The binder covers the strands and adjoining loops of the IPT/TIG domain of BACOVA_02650 from Bacteroides ovatus. It is an antibody Fv whose long CDR-H3 pairs, backbone to backbone, with one of the target's strands. Every structure and every verdict on binding here comes from computation, not experiment.

Target sequence: PYITRISATYPIKPGDQMTVIGGNFYEVQAVYLSTEQPAKDGTRPVDVQEITNYEVNNKYSQITLTAPA

Starting design: VH: EVQLVESGGGLVQPGGSLRLSCAASGFTFSYYWMNWVRQAPGKGLEWVGEIKNKADGYTTHYAESVKGRFTISRDDSKNSLYLQMNSLKTEDTAVYYCARLHSFISASLIYITFGSPWGQGTTVTVSS VL: DIVMTQTPLSLSVTPGQPASISCKSSQSLVNSNGFNMLNWVLQKPGQSPQRLIYEASRRDSGVPDRFSGSGSGTDFTLKISRVEAEDVGVYYCMQNRDLPTFGQGTKLEIK

The predicted pose of the binder on its target:
Amino acid sequence: PYITRISATYPIKPGDQMTVIGGNFYEVQAVYLSTEQPAKDGTRPVDVQEITNYEVNNKYSQITLTAPA
Amino acid sequence: EVQLVESGGGLVQPGGSLRLSCAASGFTFSYYWMNWVRQAPGKGLEWVGEIKNKADGYTTHYAESVKGRFTISRDDSKNSLYLQMNSLKTEDTAVYYCARLHSFISASLIYITFGSPWGQGTTVTVSS
Amino acid sequence: DIVMTQTPLSLSVTPGQPASISCKSSQSLVNSNGFNMLNWVLQKPGQSPQRLIYEASRRDSGVPDRFSGSGSGTDFTLKISRVEAEDVGVYYCMQNRDLPTFGQGTKLEIK
């Protein structure tokens, strides 16, 4: 699987629609959204929220989700 | 319906050679790193090696116990993973599994996880 | 190589009782994104291995919620809140922070 881009309006607010564009999204088990930008050096855990109501399109090329409260 | 099916196991004498195959289906094989893992009779799981995808240059890595004797390869057009085993020893007697162990991608604020399928295994017996 | 050490190596549990398995790594399993790259794998009798837990605490699809993983860095625990007959098998911790390595396994039996 791969991600080519994320279509979203920044800053992300609760209820915003987001689209992850890429390919080969077979067997997606979980999707997480971070409320922070990743650290450049990767030295700390990323604060993420699990997204349970995401949808994968019929071609397995897009994941749509709604930012949580 | 992701499936991994190993084949090519059998009985071989010490010093011999054997080639294992793993047929993949239900996912785009070429985008994933693939692994071989083995289990000697009555023993635990032992990682044998990995092969990365095309984007990462098909780089391979091996456990020290098999380095120089085993070669992992893949044919993305056939959705197939291979393990060439040379100079076999009795200690190589095991069930050999192919497995997808790397199942995580990320970009920007998004993290996505995937399943980690294992095959049913193929048995290699190395004895005189 | 990162060495994975499990305790106990064998566990006999009365049905309905909890079980706990410890796994310690010789190095931190935290990756550059801040995730603990620790997995729990179950091999039931006569079957191939199957992943139960990834990233220390995330359950694979279809895994019952009586299984929970916890821990960070080098110390990790798998708990089964109420052991059932179908839970028998050998439990392995496995790290994929670097080249994968497995713990020795913990055999779970029902008594």

Binder residues carry HC for the heavy chain or LC for the light chain, and unprefixed residues belong to the target. Numbering runs sequentially along each chain and follows no antibody scheme. Each candidate is built on the running best, initially the starting design, and compared with it.

Is HC Y31D predicted to hurt binding to the target?

Result: No, it is predicted to help greatly. In CDR-H1, HC Tyr31 rests against Asn24. The aspartate keeps that contact, adds a hydrogen bond to Asn24 and reaches Pro1, so a short hydrogen-bond acceptor seems to suit this polar spot better than a bulky ring. This candidate becomes the running best.

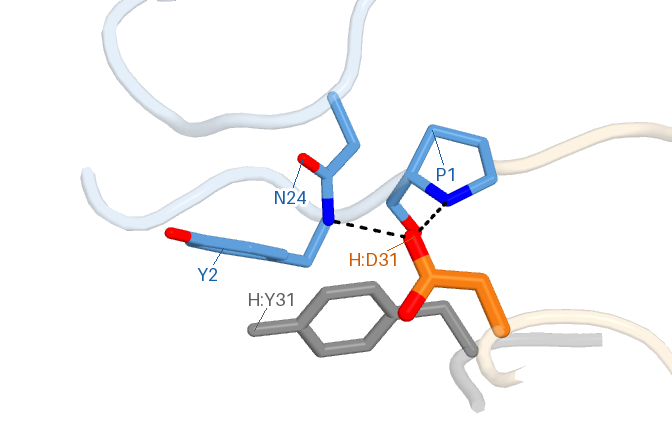
HC Y31D beside Pro1, Tyr2 and Asn24, with the old side chain gray, the new one orange and target residues blue. The close-ups each come from a single predicted structure, whose polar contacts are dashed; the text goes by what most predictions agree on, which may be fewer bonds.

Is the modelled effect of HC S106E with HC T113V on affinity enhancing, neutral or detrimental?

Result: Neutral. Both sit in CDR-H3. HC position 106 only grazes Ile3, whether serine or glutamate. HC Val113 loses the threonine's side-chain hydrogen bond to the Ala30 backbone, but still pairs with Gln29 and Ala30 through its main chain and leans on Tyr32. The hydroxyl looks dispensable, and neither substitution is kept.

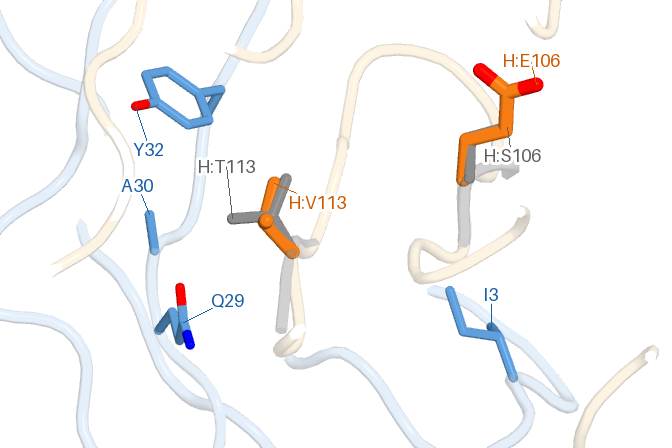
HC T113V and HC S106E with Ile3, Gln29, Ala30 and Tyr32.

Does HC Y32W with HC A107M weaken or strengthen the predicted association?

Result: It strengthens it slightly. Either ring at HC position 32 lies against Pro1. HC Ala107 meets only Ile3, whereas methionine stretches along Ile3, Thr4, Arg5 and Ile6. Covering more of this strand is a plausible benefit, though the two substitutions are not tested apart. Both join the running best.

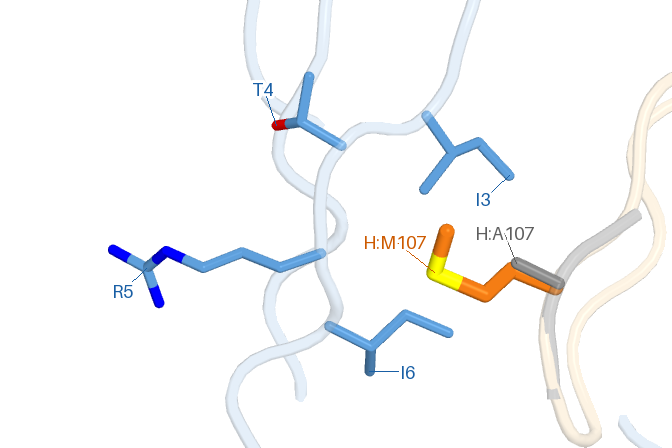
HC A107M with Ile3, Thr4, Arg5 and Ile6.

In what direction, if any, does LC N33L move computed binding?

Result: Downward. At this CDR-L1 position, asparagine and leucine alike only skim Pro38 and Val46. Elsewhere, HC Ile112 loses Ile63 and LC Val30 loses Pro45. Leucine may add a greasy side chain without finding a place to bury it, and it is not kept.

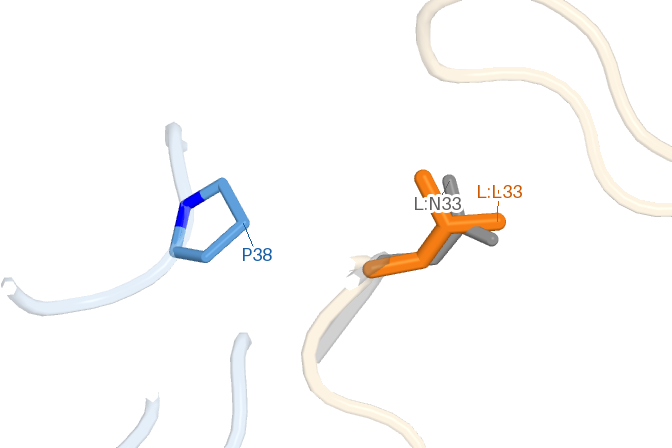
LC N33L beside Pro38.

Is HC T113M expected to give the target a stronger partner than the running best?

Result: No, an equivalent one. Methionine preserves the main-chain bonds to Gln29 and Ala30 but gives up the hydroxyl's bond and the contact with Tyr32. Meanwhile, LC Arg58 gains a bond to the Val48 backbone and LC Ser61 loses one to Gln29. Backbone pairing appears to matter more here than the side chain. The running best stands.

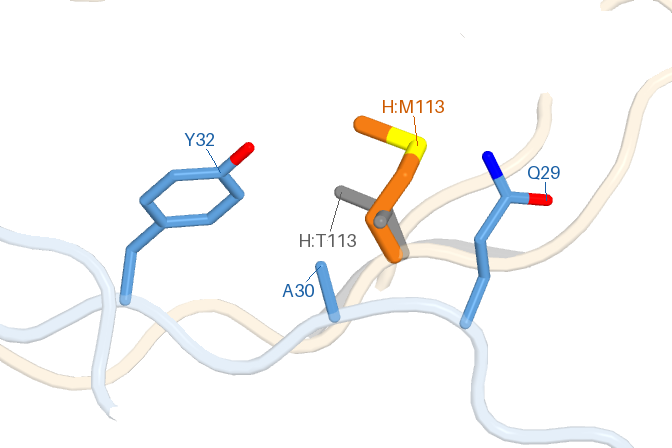
HC T113M with Gln29, Ala30 and Tyr32.

Do HC T113V, LC N31Y and LC N33F let the modelled binder engage the target more strongly?

Result: Yes, the predicted grip is stronger. Where LC Asn33 hardly reaches the target, phenylalanine settles against Ser34, Pro38 and Val48, a largely nonpolar patch that could suit a broad ring. LC Tyr31 stays peripheral, like the asparagine it replaces, and HC Val113 retains the backbone pairing and the Tyr32 contact. LC Phe35 also gains contact with Tyr32. No single substitution can take the credit, and all three enter the running best.

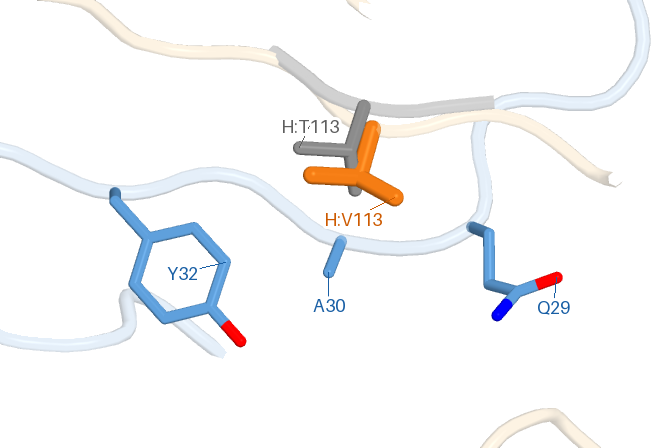
HC T113V with Gln29, Ala30 and Tyr32.

Does combining HC M107A, HC L109S and LC S32M hurt predicted binding?

Result: Yes, it suffers slightly. HC Ala107 withdraws from Thr4, Arg5 and Ile6, keeping only Ile3. LC Met32 has no lasting contact, whereas the serine bonds to the Ala39 backbone and touches Lys40. HC Ser109 loses the leucine's contact with Glu36 but forms hydrogen bonds with Tyr10, which may offset some of the losses. None is carried forward.

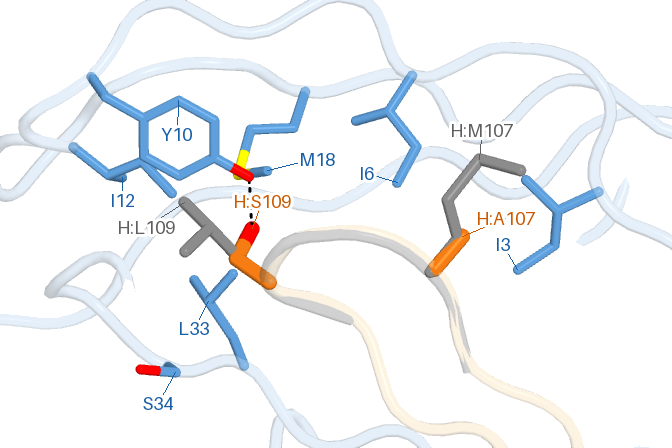
HC L109S and HC M107A among target residues including Ile3, Ile6, Tyr10 and Ser34.

How would you classify the effect of HC D31Y, HC I110M and LC F33L on computed affinity?

Result: Strongly detrimental. HC Tyr31 still bonds to Asn24 but loses Pro1, and LC Leu33 holds Ser34 and Pro38 but falls short of Val48. HC Met110 adds Leu33 and Leu65 to the isoleucine's contacts with Ile6 and Val20. The decline agrees with the earlier preference for HC Asp31, though each substitution's share is unknown. The running best is unchanged.

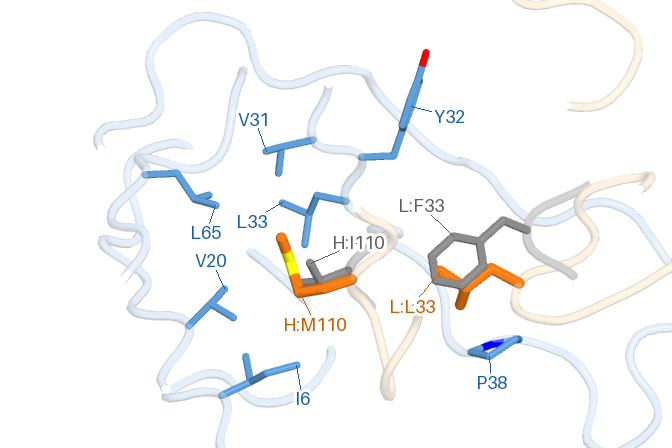
HC I110M and LC F33L among target residues including Ile6, Val20, Leu33, Pro38 and Leu65.

Does the HC M107W variant weaken or strengthen the modelled association?

Result: It does neither. Tryptophan covers the same stretch as methionine, Ile3 through Ile6, and adds a hydrogen bond to the Ile3 backbone. Nearby contacts shift both ways, with HC Ile110 gaining Ile3 and HC Ile105 losing Tyr2. The strand seems to accept either large side chain, and methionine stays.

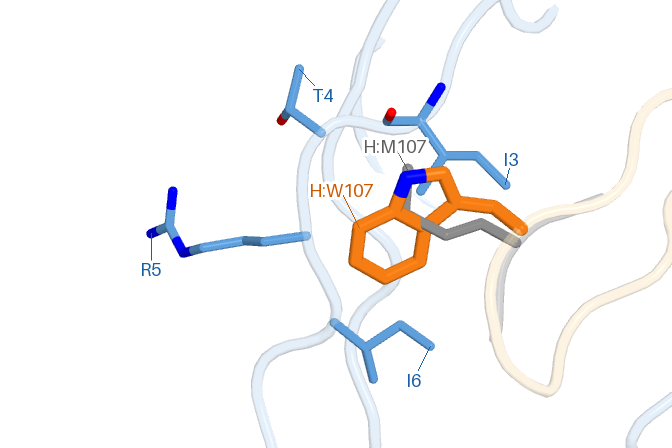
HC M107W with Ile3, Thr4, Arg5 and Ile6.

Which way, if any, does HC L109G move predicted binding?

Result: Downward. Glycine keeps the main-chain bond with Ser34 and gains one to Tyr10, but the leucine's packing against Tyr10 and Glu36 disappears. Removing the side chain probably costs surface contact and may make the loop more flexible. Leucine is retained.

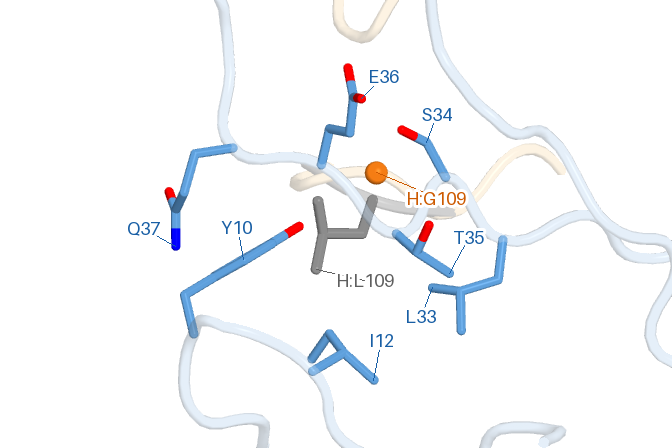
HC L109G among target residues including Tyr10, Ser34, Glu36 and Gln37.

Do HC L109V and LC Y31D give the target a stronger predicted partner than the running best?

Result: No, a weaker one. HC Val109 remains paired with Ser34 but trades Tyr10 and Glu36 for packing against Leu33, Ser34 and Gln37. LC Asp31, like the tyrosine, only brushes Gly42. LC Phe33 also slips off Ser34 and Val48, so part of the cost may be indirect. The pair is dropped.

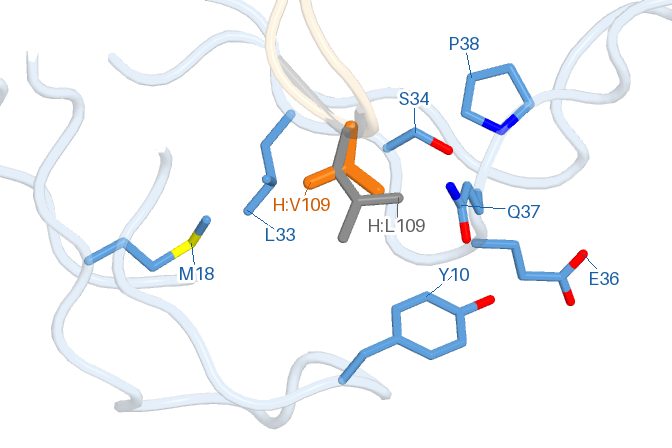
HC L109V among target residues including Tyr10, Leu33, Ser34 and Gln37.

With HC S108I, LC Y31S and LC F33M, is the binder expected to engage the target more strongly?

Result: No, far less strongly in the model. HC Ile108 exchanges the serine's hydrogen bond to Gln37 for contact with Ile6. LC Ser31 loses even the tyrosine's faint touch, and LC Met33 merely skirts Pro38 and Val46 in place of the ring's close packing. Losing a polar bond and an aromatic contact together could explain the drop. None is kept.

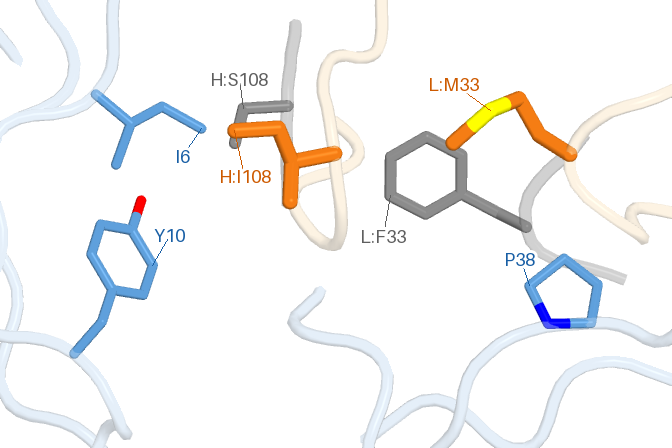
LC F33M and HC S108I with Ile6, Tyr10 and Pro38, the old binder laid onto the new pose.

Do HC V113L, HC F114S and LC D60Y hurt computed binding?

Result: Yes, it suffers greatly. In the running best, HC Val113 pairs with Gln29 and Ala30, HC Phe114 lies against Pro1, Glu27 and Val28, and LC Asp60 in CDR-L2 bonds to Gln29. The candidate cannot be placed reliably on the target, so there are no new contacts to explain the outcome. It is set aside.

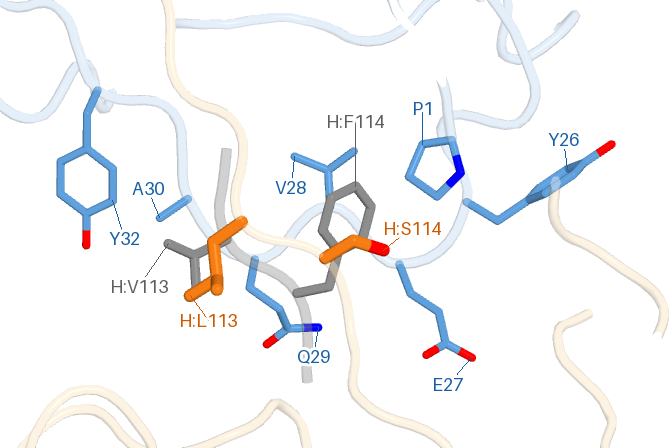
HC V113L and HC F114S among target residues including Pro1, Glu27, Val28, Gln29 and Tyr32.

Taken together, are HC I112N, HC F114H and LC F33I enhancing, neutral or detrimental to predicted affinity?

Result: Detrimental, by a wide margin. HC Asn112 still touches Val28 but brings a polar amide to a nonpolar neighbor. HC His114 bonds to the Tyr26 backbone and loses Pro1, while LC Ile33 leaves Ser34 and Pro38 to lie against Asp47 and Val48. The whole binder shifts, and HC Asp31 trades its Asn24 bond for a salt bridge with Lys40. The new polar contacts apparently cannot replace the original fit, and the running best stands.

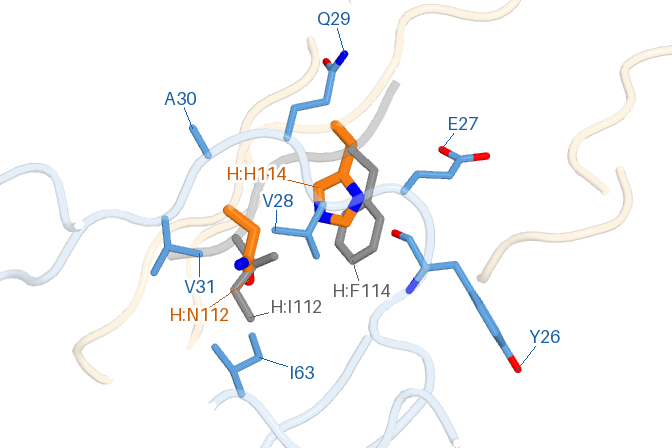
HC F114H and HC I112N among target residues including Tyr26, Glu27, Val28 and Ile63.

Does HC S108N weaken or strengthen the computed association?

Result: It weakens it. Asparagine lies against Ile6 and lacks the serine's bond to Gln37, while neighboring HC Leu109 loses Tyr10. Isoleucine shows the same exchange in an earlier candidate, which suggests that this spot calls for small size as well as polarity. Serine stays.

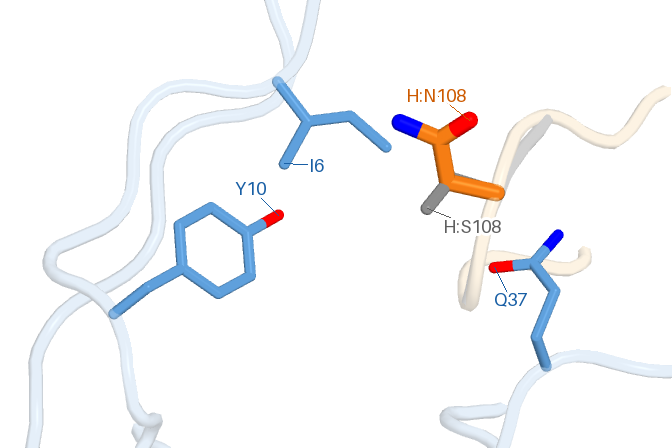
HC S108N with Ile6, Tyr10 and Gln37.

In what direction, if any, do HC M107S and HC F114V move modelled binding?

Result: Steeply downward. HC Ser107 reaches only Ile3 on the strand that methionine covers, and HC Val114 keeps Glu27 but loses Pro1 and Val28. Shrinking both side chains probably leaves two patches poorly covered, although their costs are not separated. Neither is kept.

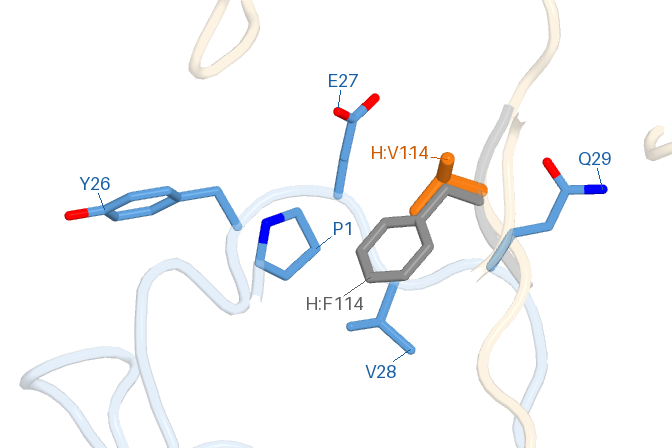
HC F114V with Pro1, Tyr26, Glu27, Val28 and Gln29.

Are HC D31N, HC I112N and LC R58L predicted to give the target a stronger partner?

Result: No, a far weaker one. Beforehand, HC Asp31 meets Pro1 and Asn24, HC Ile112 sits against Val28, and LC Arg58 rests on Tyr32. The substitutions remove two charges and make a hydrophobic position polar, but the model finds no dependable arrangement of the complex, leaving the cause open. They are not carried forward.

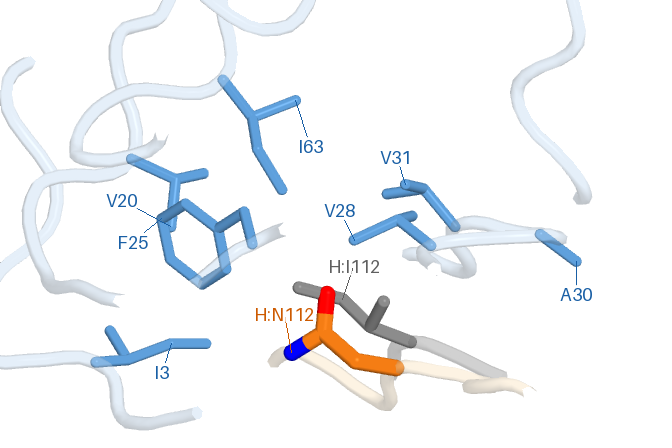
HC I112N among target residues including Ile3, Val20, Phe25, Val28 and Ile63.

The best design overall carries HC Y31D, HC Y32W, HC A107M, HC T113V, LC N31Y and LC N33F. It is predicted to bind far better than the starting design, and its interface is modelled with confidence.

Final design: VH: EVQLVESGGGLVQPGGSLRLSCAASGFTFSDWWMNWVRQAPGKGLEWVGEIKNKADGYTTHYAESVKGRFTISRDDSKNSLYLQMNSLKTEDTAVYYCARLHSFISMSLIYIVFGSPWGQGTTVTVSS VL: DIVMTQTPLSLSVTPGQPASISCKSSQSLVYSFGFNMLNWVLQKPGQSPQRLIYEASRRDSGVPDRFSGSGSGTDFTLKISRVEAEDVGVYYCMQNRDLPTFGQGTKLEIK

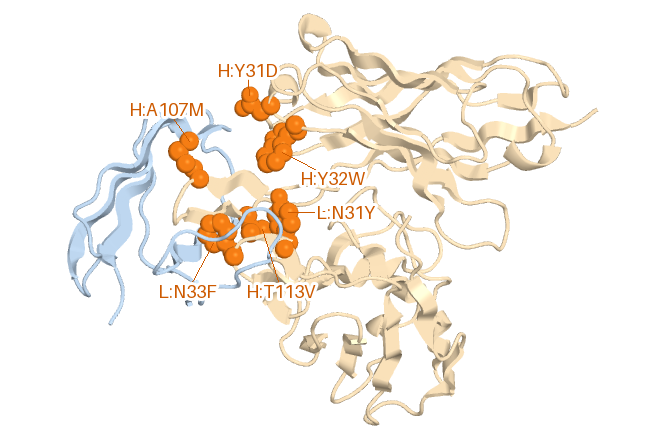
The whole final complex, with the target pale blue, the binder pale orange and side chains that differ from the start as orange spheres.

The predictions favor a binder whose CDR-H3 pairs with the target strand from Gln29 to Ser34, using the backbone of HC positions 109, 111 and 113. Hydrophobic side chains surround that pairing: HC Ile105 at the target's N-terminus, HC Leu109 against Tyr10, HC Ile110 against Ile6 and Val20, HC Ile112 against Val28, and HC Phe114 across Pro1, Glu27 and Val28. Methionine and tryptophan serve about equally at HC position 107, while HC position 113 tolerates threonine, valine or methionine.

Around this core, the predictions favor short hydrogen-bonding side chains, namely HC Asp31 for Asn24 and HC Ser108 for Gln37, each supported by a single substitution. They also favor LC Phe33 over Ser34, Pro38 and Val48, though that evidence comes from combinations. They argue against tyrosine at HC position 31, asparagine at HC position 108, glycine at HC position 109 and leucine at LC position 33. With less certainty about individual blame, they also warn against making HC Ile112 polar or replacing HC Phe114 with something smaller or more polar.